Designing a nanobody against a core-binding domain protein

The target is a core-binding (CB) domain-containing protein from Singulisphaera acidiphila, possibly just one domain of it. The site is mostly helical, with charged and hydrophobic side chains next to each other and loops at its edge.

Target sequence: MAIPILGPEFDMASSTYDPKTGKARVFFRYGGRQCNRTVKVKSARAADALCETIDQTIADLERGRLALPPDANIVTFIVSGGTVVQNTTQAASPEAVTLADLFERYRTDSPPHLEASTRKMQEIHFRRLLEVFPLKSVKAFDKAAAQEYVSRRVKQRYRGKPIQRETIAKELKTLRQAWSWIATRCQDVTPPTFVLERVMNSTRIAERPSGA

Starting nanobody, a 125-residue VHH: EVQLVESGGGLVEAGGSLRLSCVASGLVSAIRSMAWFRQVPGQEREFVSHIRVADDKTYYADSVKGRFTISRDNAKNAMYLQMNELKPDDTAVYYCAAAYFTFDSIPDEEVYGFWGQGTQVTVSS

Folding the sequences together gives this model.
Amino acid sequence: MAIPILGPEFDMASSTYDPKTGKARVFFRYGGRQCNRTVKVKSARAADALCETIDQTIADLERGRLALPPDANIVTFIVSGGTVVQNTTQAASPEAVTLADLFERYRTDSPPHLEASTRKMQEIHFRRLLEVFPLKSVKAFDKAAAQEYVSRRVKQRYRGKPIQRETIAKELKTLRQAWSWIATRCQDVTPPTFVLERVMNSTRIAERPSGA
Amino acid sequence: EVQLVESGGGLVEAGGSLRLSCVASGLVSAIRSMAWFRQVPGQEREFVSHIRVADDKTYYADSVKGRFTISRDNAKNAMYLQMNELKPDDTAVYYCAAAYFTFDSIPDEEVYGFWGQGTQVTVSS
């Protein structure tokens, strides 16, 4: 039997506990997505108890005994057992998480094993995204925002040459990948809602210069 | 968009000091990092120093560590480079740069989307 990367064969929450730091990394699936959170716990037994709470909360959500509030951070809500709706109180508003905040979190908590050249490319992509949307919140970045990004990027030049659509698609792919990664790890970030192919296809039609 | 204006360059004897200033205007609330780069004509731009806006964490090229100090005044939207123990090799055009994103290490200059016009520093022997 292969050991599942993301938990037991019954799709139950699991954890890895580090006694040196007193932290556990919990893993679970919800809504077809892999999620994780690092939490401070007093023991491996406490980490196991947290996984049981996560399993119970997911079961309650799926059976309709518990409702996910419309603005809830899914990971925060589930890890708390359905008692914490957002990862913020007075110190941070739900709208405080911008694309810049997302990218800073990704820098400090990026996937393991990224090649240095991949990290460099991603950071150049982050610059391009932020130059179009310096203050845009993650929550407000929907399909229309992605389409607007394509529309504005195709008008720009790099060293006198037009920006290729493939380059723009890679920039949005980087955003979606970084966003998805952080959404599984951070309390206050919901997953991306746009689909890259649909953005690129719809924007291609709208942006093809008629010339004629 | 962000505009950057450098000042404080000039001619100084070896062993002397200069303080460069960079004042930011425009969408300054979006700035996450500011940096100094320098360029000798005919050479590529060289990283000098970088400061993170959120916590003022600083980074230096090895060639300037211990001699140069980067600092910020958030109320004035200004960044400074105190340059001590100047050497003729420090002669260059110094550029202020800003970005909406930062690194923990020496950043690629392509991260910085906003640049000043530069200020000349000349260190005589």

Every structure and binding effect here is computed rather than measured. Numbering is sequential along each chain and follows no antibody scheme.

At the start, CDR3 supplies most of the interface. Its F101 lies among target F103, R107, E123, F126 and L130, its D104 and D108 pair with target R107 and K120, and its T102 hydrogen-bonds to target E104. From CDR1, R32 pairs with target D101. Each variant is built on and compared with the best design so far, the working design.

For the R32Q and Y100H variant, the predicted strength of binding shrinks sharply. Binder R32 rests on target A100 while pairing with D101, and binder Y100 covers target L130, E131 and P134. Glutamine gives up the charge and histidine offers a smaller, more polar ring. Either could matter, but the variant has no reliable pose in which to check.

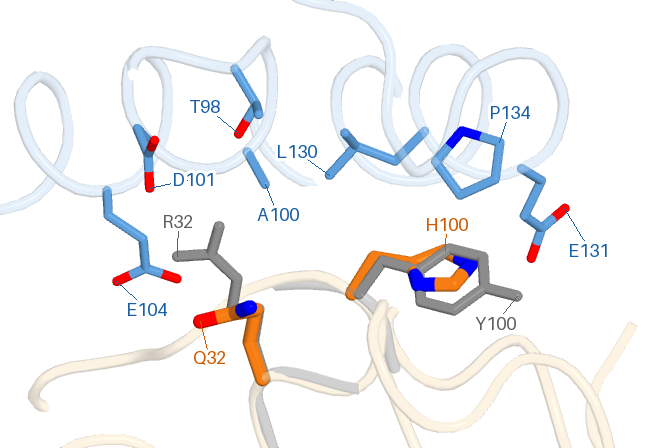
Y100H and R32Q on the earlier pose near target D101, L130 and P134, with old side chains gray, new ones orange and target residues blue. The close-ups each come from a single predicted structure, whose polar contacts are dashed; the text follows the consensus of the predictions, so the two can differ.

What F101E produces is much weaker predicted binding. The binder's phenylalanine sits against target F103, F126 and L130, and with glutamate there the nanobody cannot be placed with confidence. The likely trouble is burying a carboxylate in a hydrophobic patch, close to the like charge of target E123.

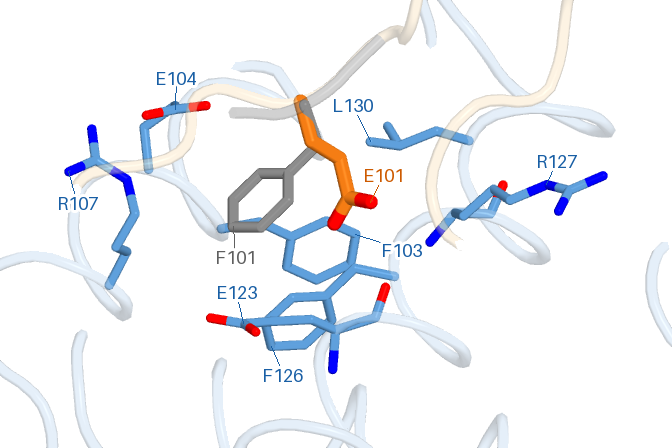
F101E on the earlier pose, among target F103, R107, E123, F126 and L130.

A30I with R32P greatly weakens modelled binding to the target. Binder A30 only grazes target P134 and L135, and no dependable pose shows where isoleucine would go. Proline removes the salt bridge to target D101 and may also distort CDR1. This is another loss involving binder R32, though again with a companion edit.

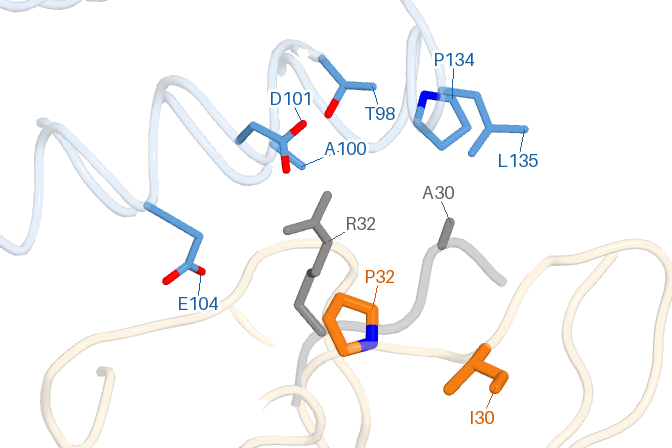
R32P and A30I on the earlier pose, near target A100, D101, P134 and L135.

A pair of aromatic edits in the binder, L27W and G113Y, is predicted to weaken binding severely. Binder L27 leans on target P134, while G113 just reaches target R127 and E131. The variant finds no convincing pose. Either ring may be too large, and replacing glycine also restricts the backbone.

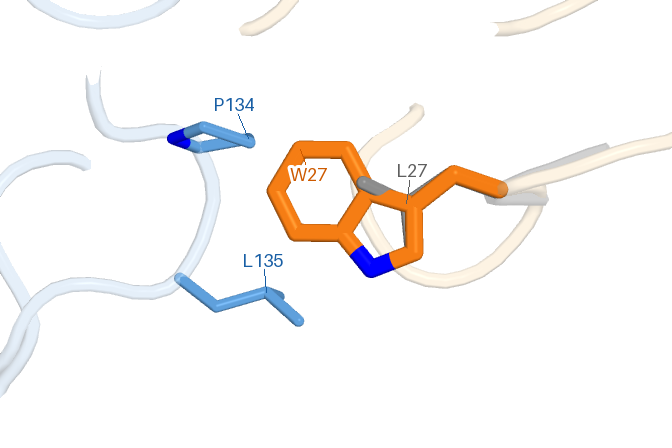
L27W on the earlier pose, beside target P134 and L135.

For the D108V variant, the computed strength of binding grows, and this becomes the working design. The binder's aspartate both touches target K120 and forms a salt bridge with it, whereas valine keeps only the packing. Lysine has a long hydrocarbon stem, and an exposed ion pair often barely repays the cost of shedding water, so a nonpolar neighbour may serve better.

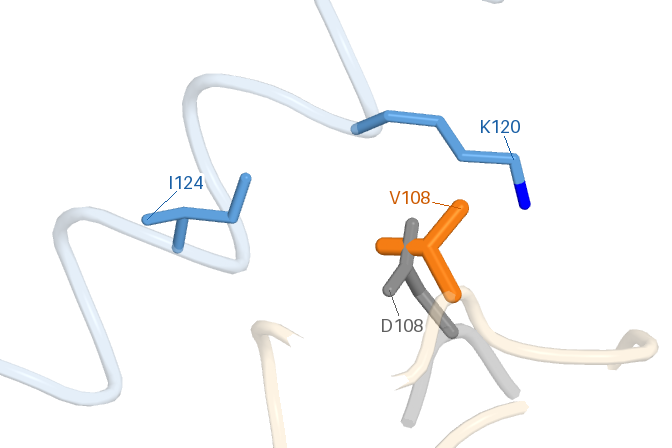
D108V beside target K120 and I124.

What T102S and V111L produce is essentially unaltered predicted binding, and neither is kept. Serine retains the hydrogen bond to target E104 and contact with R107, but loses the backbone hydrogen bond to that arginine. Leucine, like valine, lies against target E123 and I124. As the pose shifts, binder D104 and S105 gain hydrogen bonds to target E123 while binder V108 leaves target K120, so gains and losses may cancel.

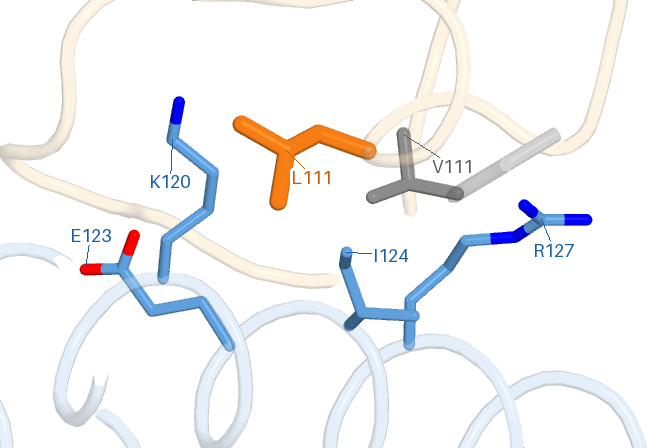
V111L near target K120, E123, I124 and R127.

D104W with Y112N weakens predicted binding by a wide margin, leaving no trustworthy pose. Tryptophan cannot replace the salt bridge from binder D104 to target R107. Binder Y112 only brushes target R127, but its ring might support CDR3 itself, so the blame cannot be assigned to either edit.

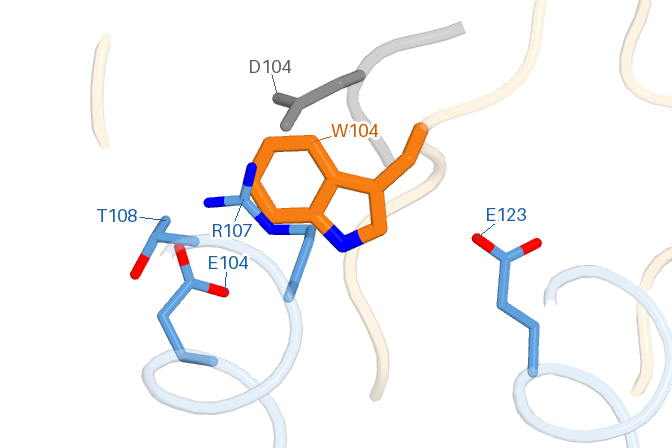
D104W on the earlier pose, near target E104, R107 and E123.

The CDR3 edits D104S and G113I are expected to weaken binding drastically, and the variant's placement is uncertain. Serine cannot form the salt bridge to target R107, and isoleucine adds a branched side chain near target R127 and E131. Both small and large replacements of binder D104 have now fared badly, which hints that its charge matters, although neither was tested alone.

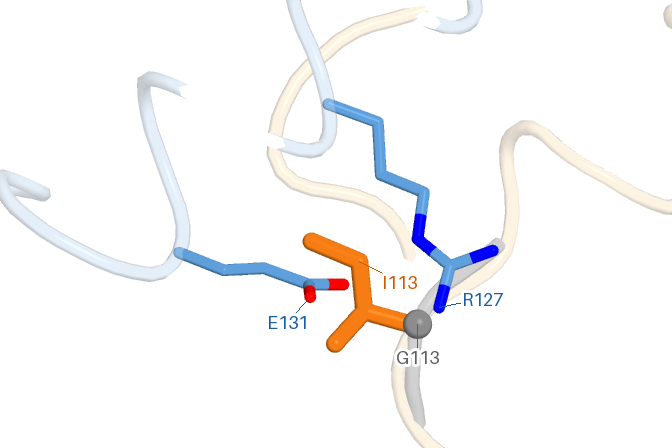
G113I on the earlier pose, beside target R127 and E131.

For the Y100V and G113F variant, modelled binding strength falls steeply. Valine probably cannot span target L130, E131 and P134 as the binder's tyrosine does, and phenylalanine again puts bulk in place of glycine. With no settled pose and both edits made together, these explanations cannot be separated.

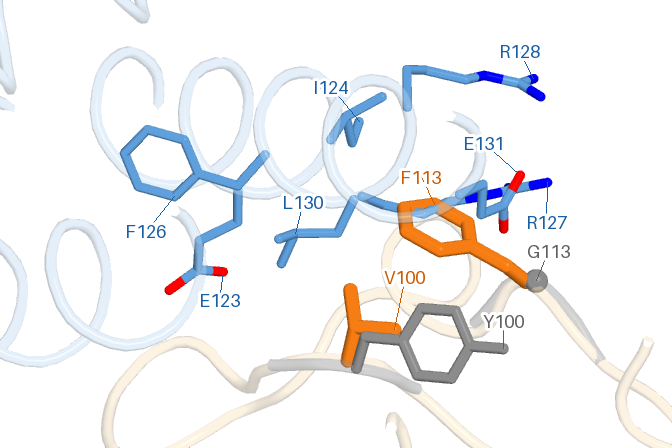
Y100V and G113F on the earlier pose, near target R127, L130 and E131.

What A30V produces is weaker predicted binding. Valine makes fuller contact with target P134 and L135 than alanine does, but the nanobody moves. Packing is lost between binder L27 and target P134, binder F103 and target E123, and binder D104 and target R107. The local gain seems to cost more elsewhere, and the working design still carries only D108V.

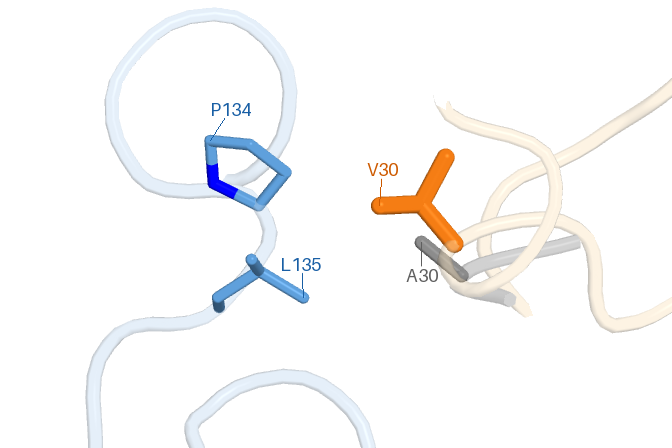
A30V beside target P134 and L135, with the old binder laid onto the new pose.

F101H with V108D leaves computed binding about unchanged, and the pair is not adopted. In a shifted pose, histidine lies against target F126, R127 and L130 and hydrogen-bonds to the backbone of target E123. Aspartate restores the salt bridge to target K120. Since this variant is simply the starting sequence plus F101H, yet matches the improved design, a polar ring appears acceptable where glutamate is not.

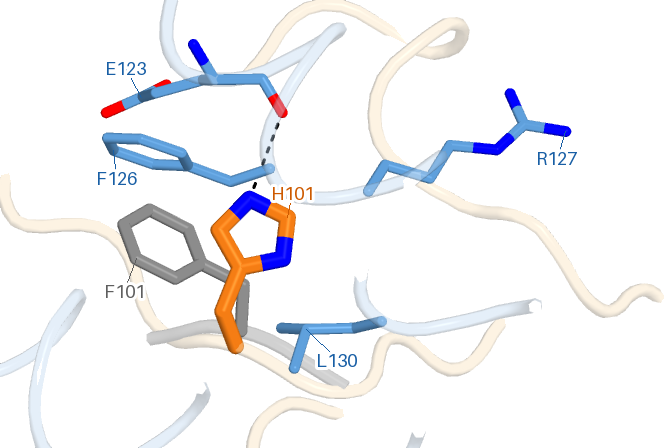
F101H among target E123, F126, R127 and L130, with the old binder laid onto the new pose.

In the binder's CDR2, D55N weakens predicted binding and is set aside. Neither aspartate nor asparagine makes lasting contact with the target. The pose changes, taking binder R52 away from the like charge of target R107 and moving binder F101 from target F103 and R107 to R127 and L130. These contacts do not clearly explain the loss.

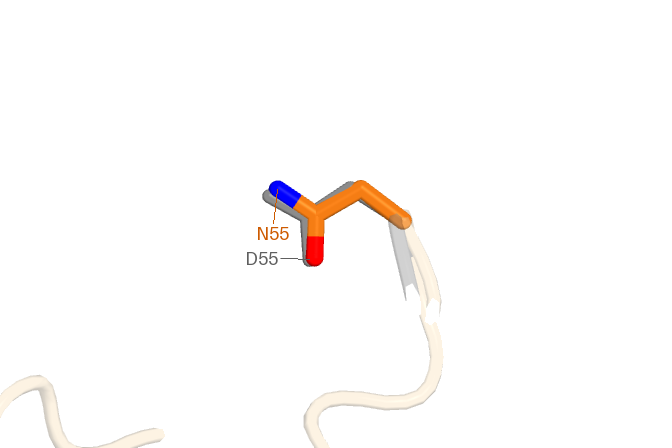
D55N, with the old binder laid onto the new pose and no target residue close enough to draw.

For the A30V and P107E variant, the predicted strength of binding grows, and both edits enter the working design. Valine again settles against target P134 and L135, while binder position 107 has no steady target contact before or after. The pose adjusts so that binder F101 trades target R107 for R127 and L130, and binder D104 gains a backbone hydrogen bond to target E123, although binder L27 and R32 lose some packing. Because A30V alone was unfavorable, P107E makes the difference here, perhaps by freeing CDR3 from proline's backbone constraint.

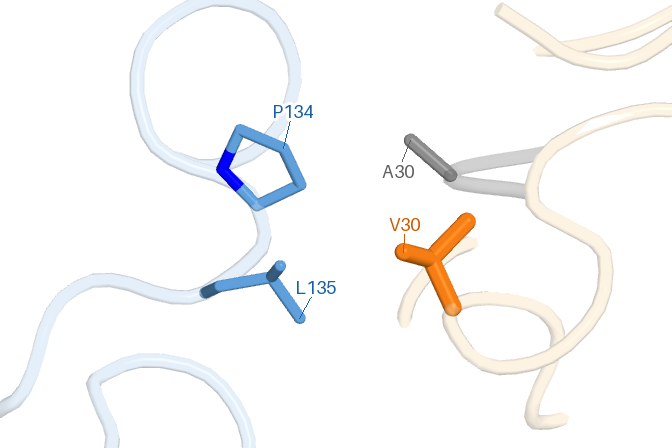
A30V beside target P134 and L135.

What T102S and S105Q produce is far weaker modelled binding. Serine still engages target E104 and R107. Glutamine spreads over target R119, K120 and E123 and keeps the backbone hydrogen bond to E123, but loses the side-chain one made by binder S105. T102S was tolerated in an earlier pairing, so suspicion falls on losing that short polar contact, without proof.

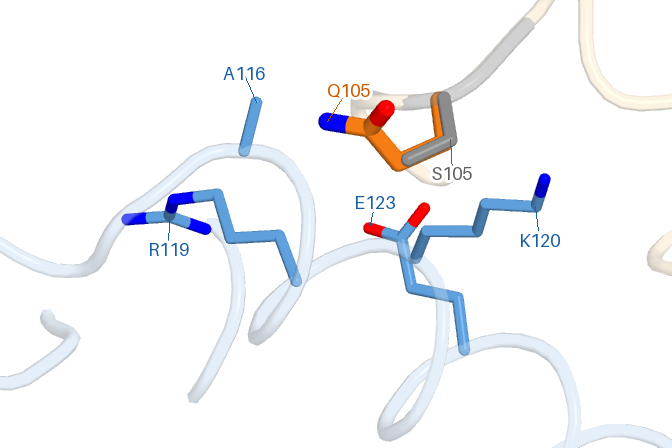
S105Q near target R119, K120 and E123, with the old binder laid onto the new pose.

G113W greatly weakens predicted binding to the target, and no credible pose remains. This time the binder's glycine is replaced alone, so the effect belongs to that position. Although glycine hardly contacts target R127, there may be no room for a large side chain, or CDR3 may need a backbone shape that glycine adopts easily. Either reading fits the earlier tyrosine, isoleucine and phenylalanine variants.

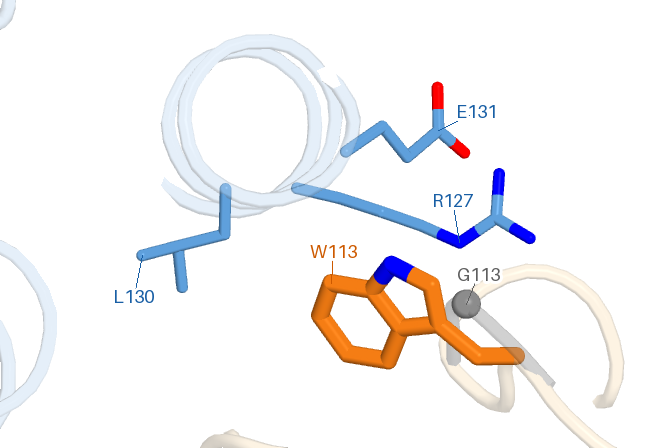
G113W near target R127, L130 and E131.

Made together in CDR2 and CDR3, D55N and Y100L strengthen predicted binding, and both are kept. Leucine holds the tyrosine's contacts with target L130 and P134 and drops the one with E131. Binder N55 stays off the target, and a shift in pose returns binder R32 to target A100. Leucine plausibly suits this nonpolar patch, and D55N alone was unfavorable earlier, but that was in a different background, so the credit stays with the pair.

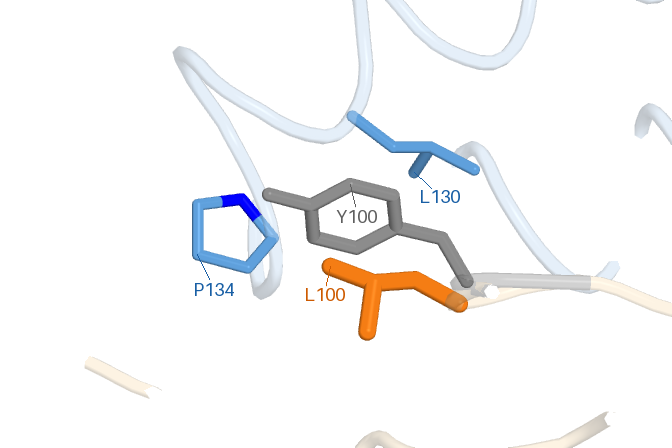
Y100L beside target L130 and P134, with the old binder laid onto the new pose.

That variant is the best overall, carrying A30V, D55N, Y100L, P107E and D108V. It is predicted to bind far better than the starting nanobody, with a confidently modelled interface.

Final sequence: EVQLVESGGGLVEAGGSLRLSCVASGLVSVIRSMAWFRQVPGQEREFVSHIRVANDKTYYADSVKGRFTISRDNAKNAMYLQMNELKPDDTAVYYCAAALFTFDSIEVEEVYGFWGQGTQVTVSS

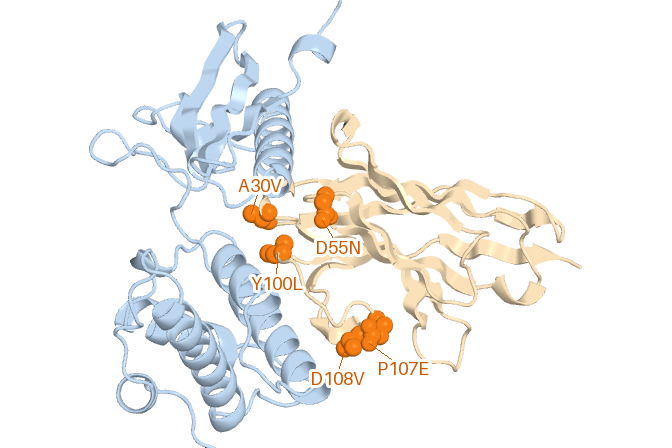
The whole final complex, with the target pale blue, the binder pale orange and side chains that differ from the start as orange spheres.

Against this target, the predictions favor a CDR3 that covers the hydrophobic patch and meets the charges around it. Binder position 101 suits a ring, phenylalanine or histidine, against target F126 and L130. Position 100 suits a sizeable hydrophobic side chain such as leucine against target L130 and P134, and position 108 does well with valine against target K120. Around these, the best model has binder D104 pairing with target R107 and R119, binder R32 pairing with target D101 and E104, and the small hydroxyl side chains of binder T102 and S105 meeting target E104 and E123 respectively.

The predictions disfavor glutamate at binder position 101 and bulk in place of binder G113. On the less certain evidence of paired edits, they also argue against removing the charge of binder R32 or D104, or lengthening S105. Valine at binder position 30 is favored only alongside P107E, so added contact at the rim should be judged together with loop residues that make no steady contact with the target.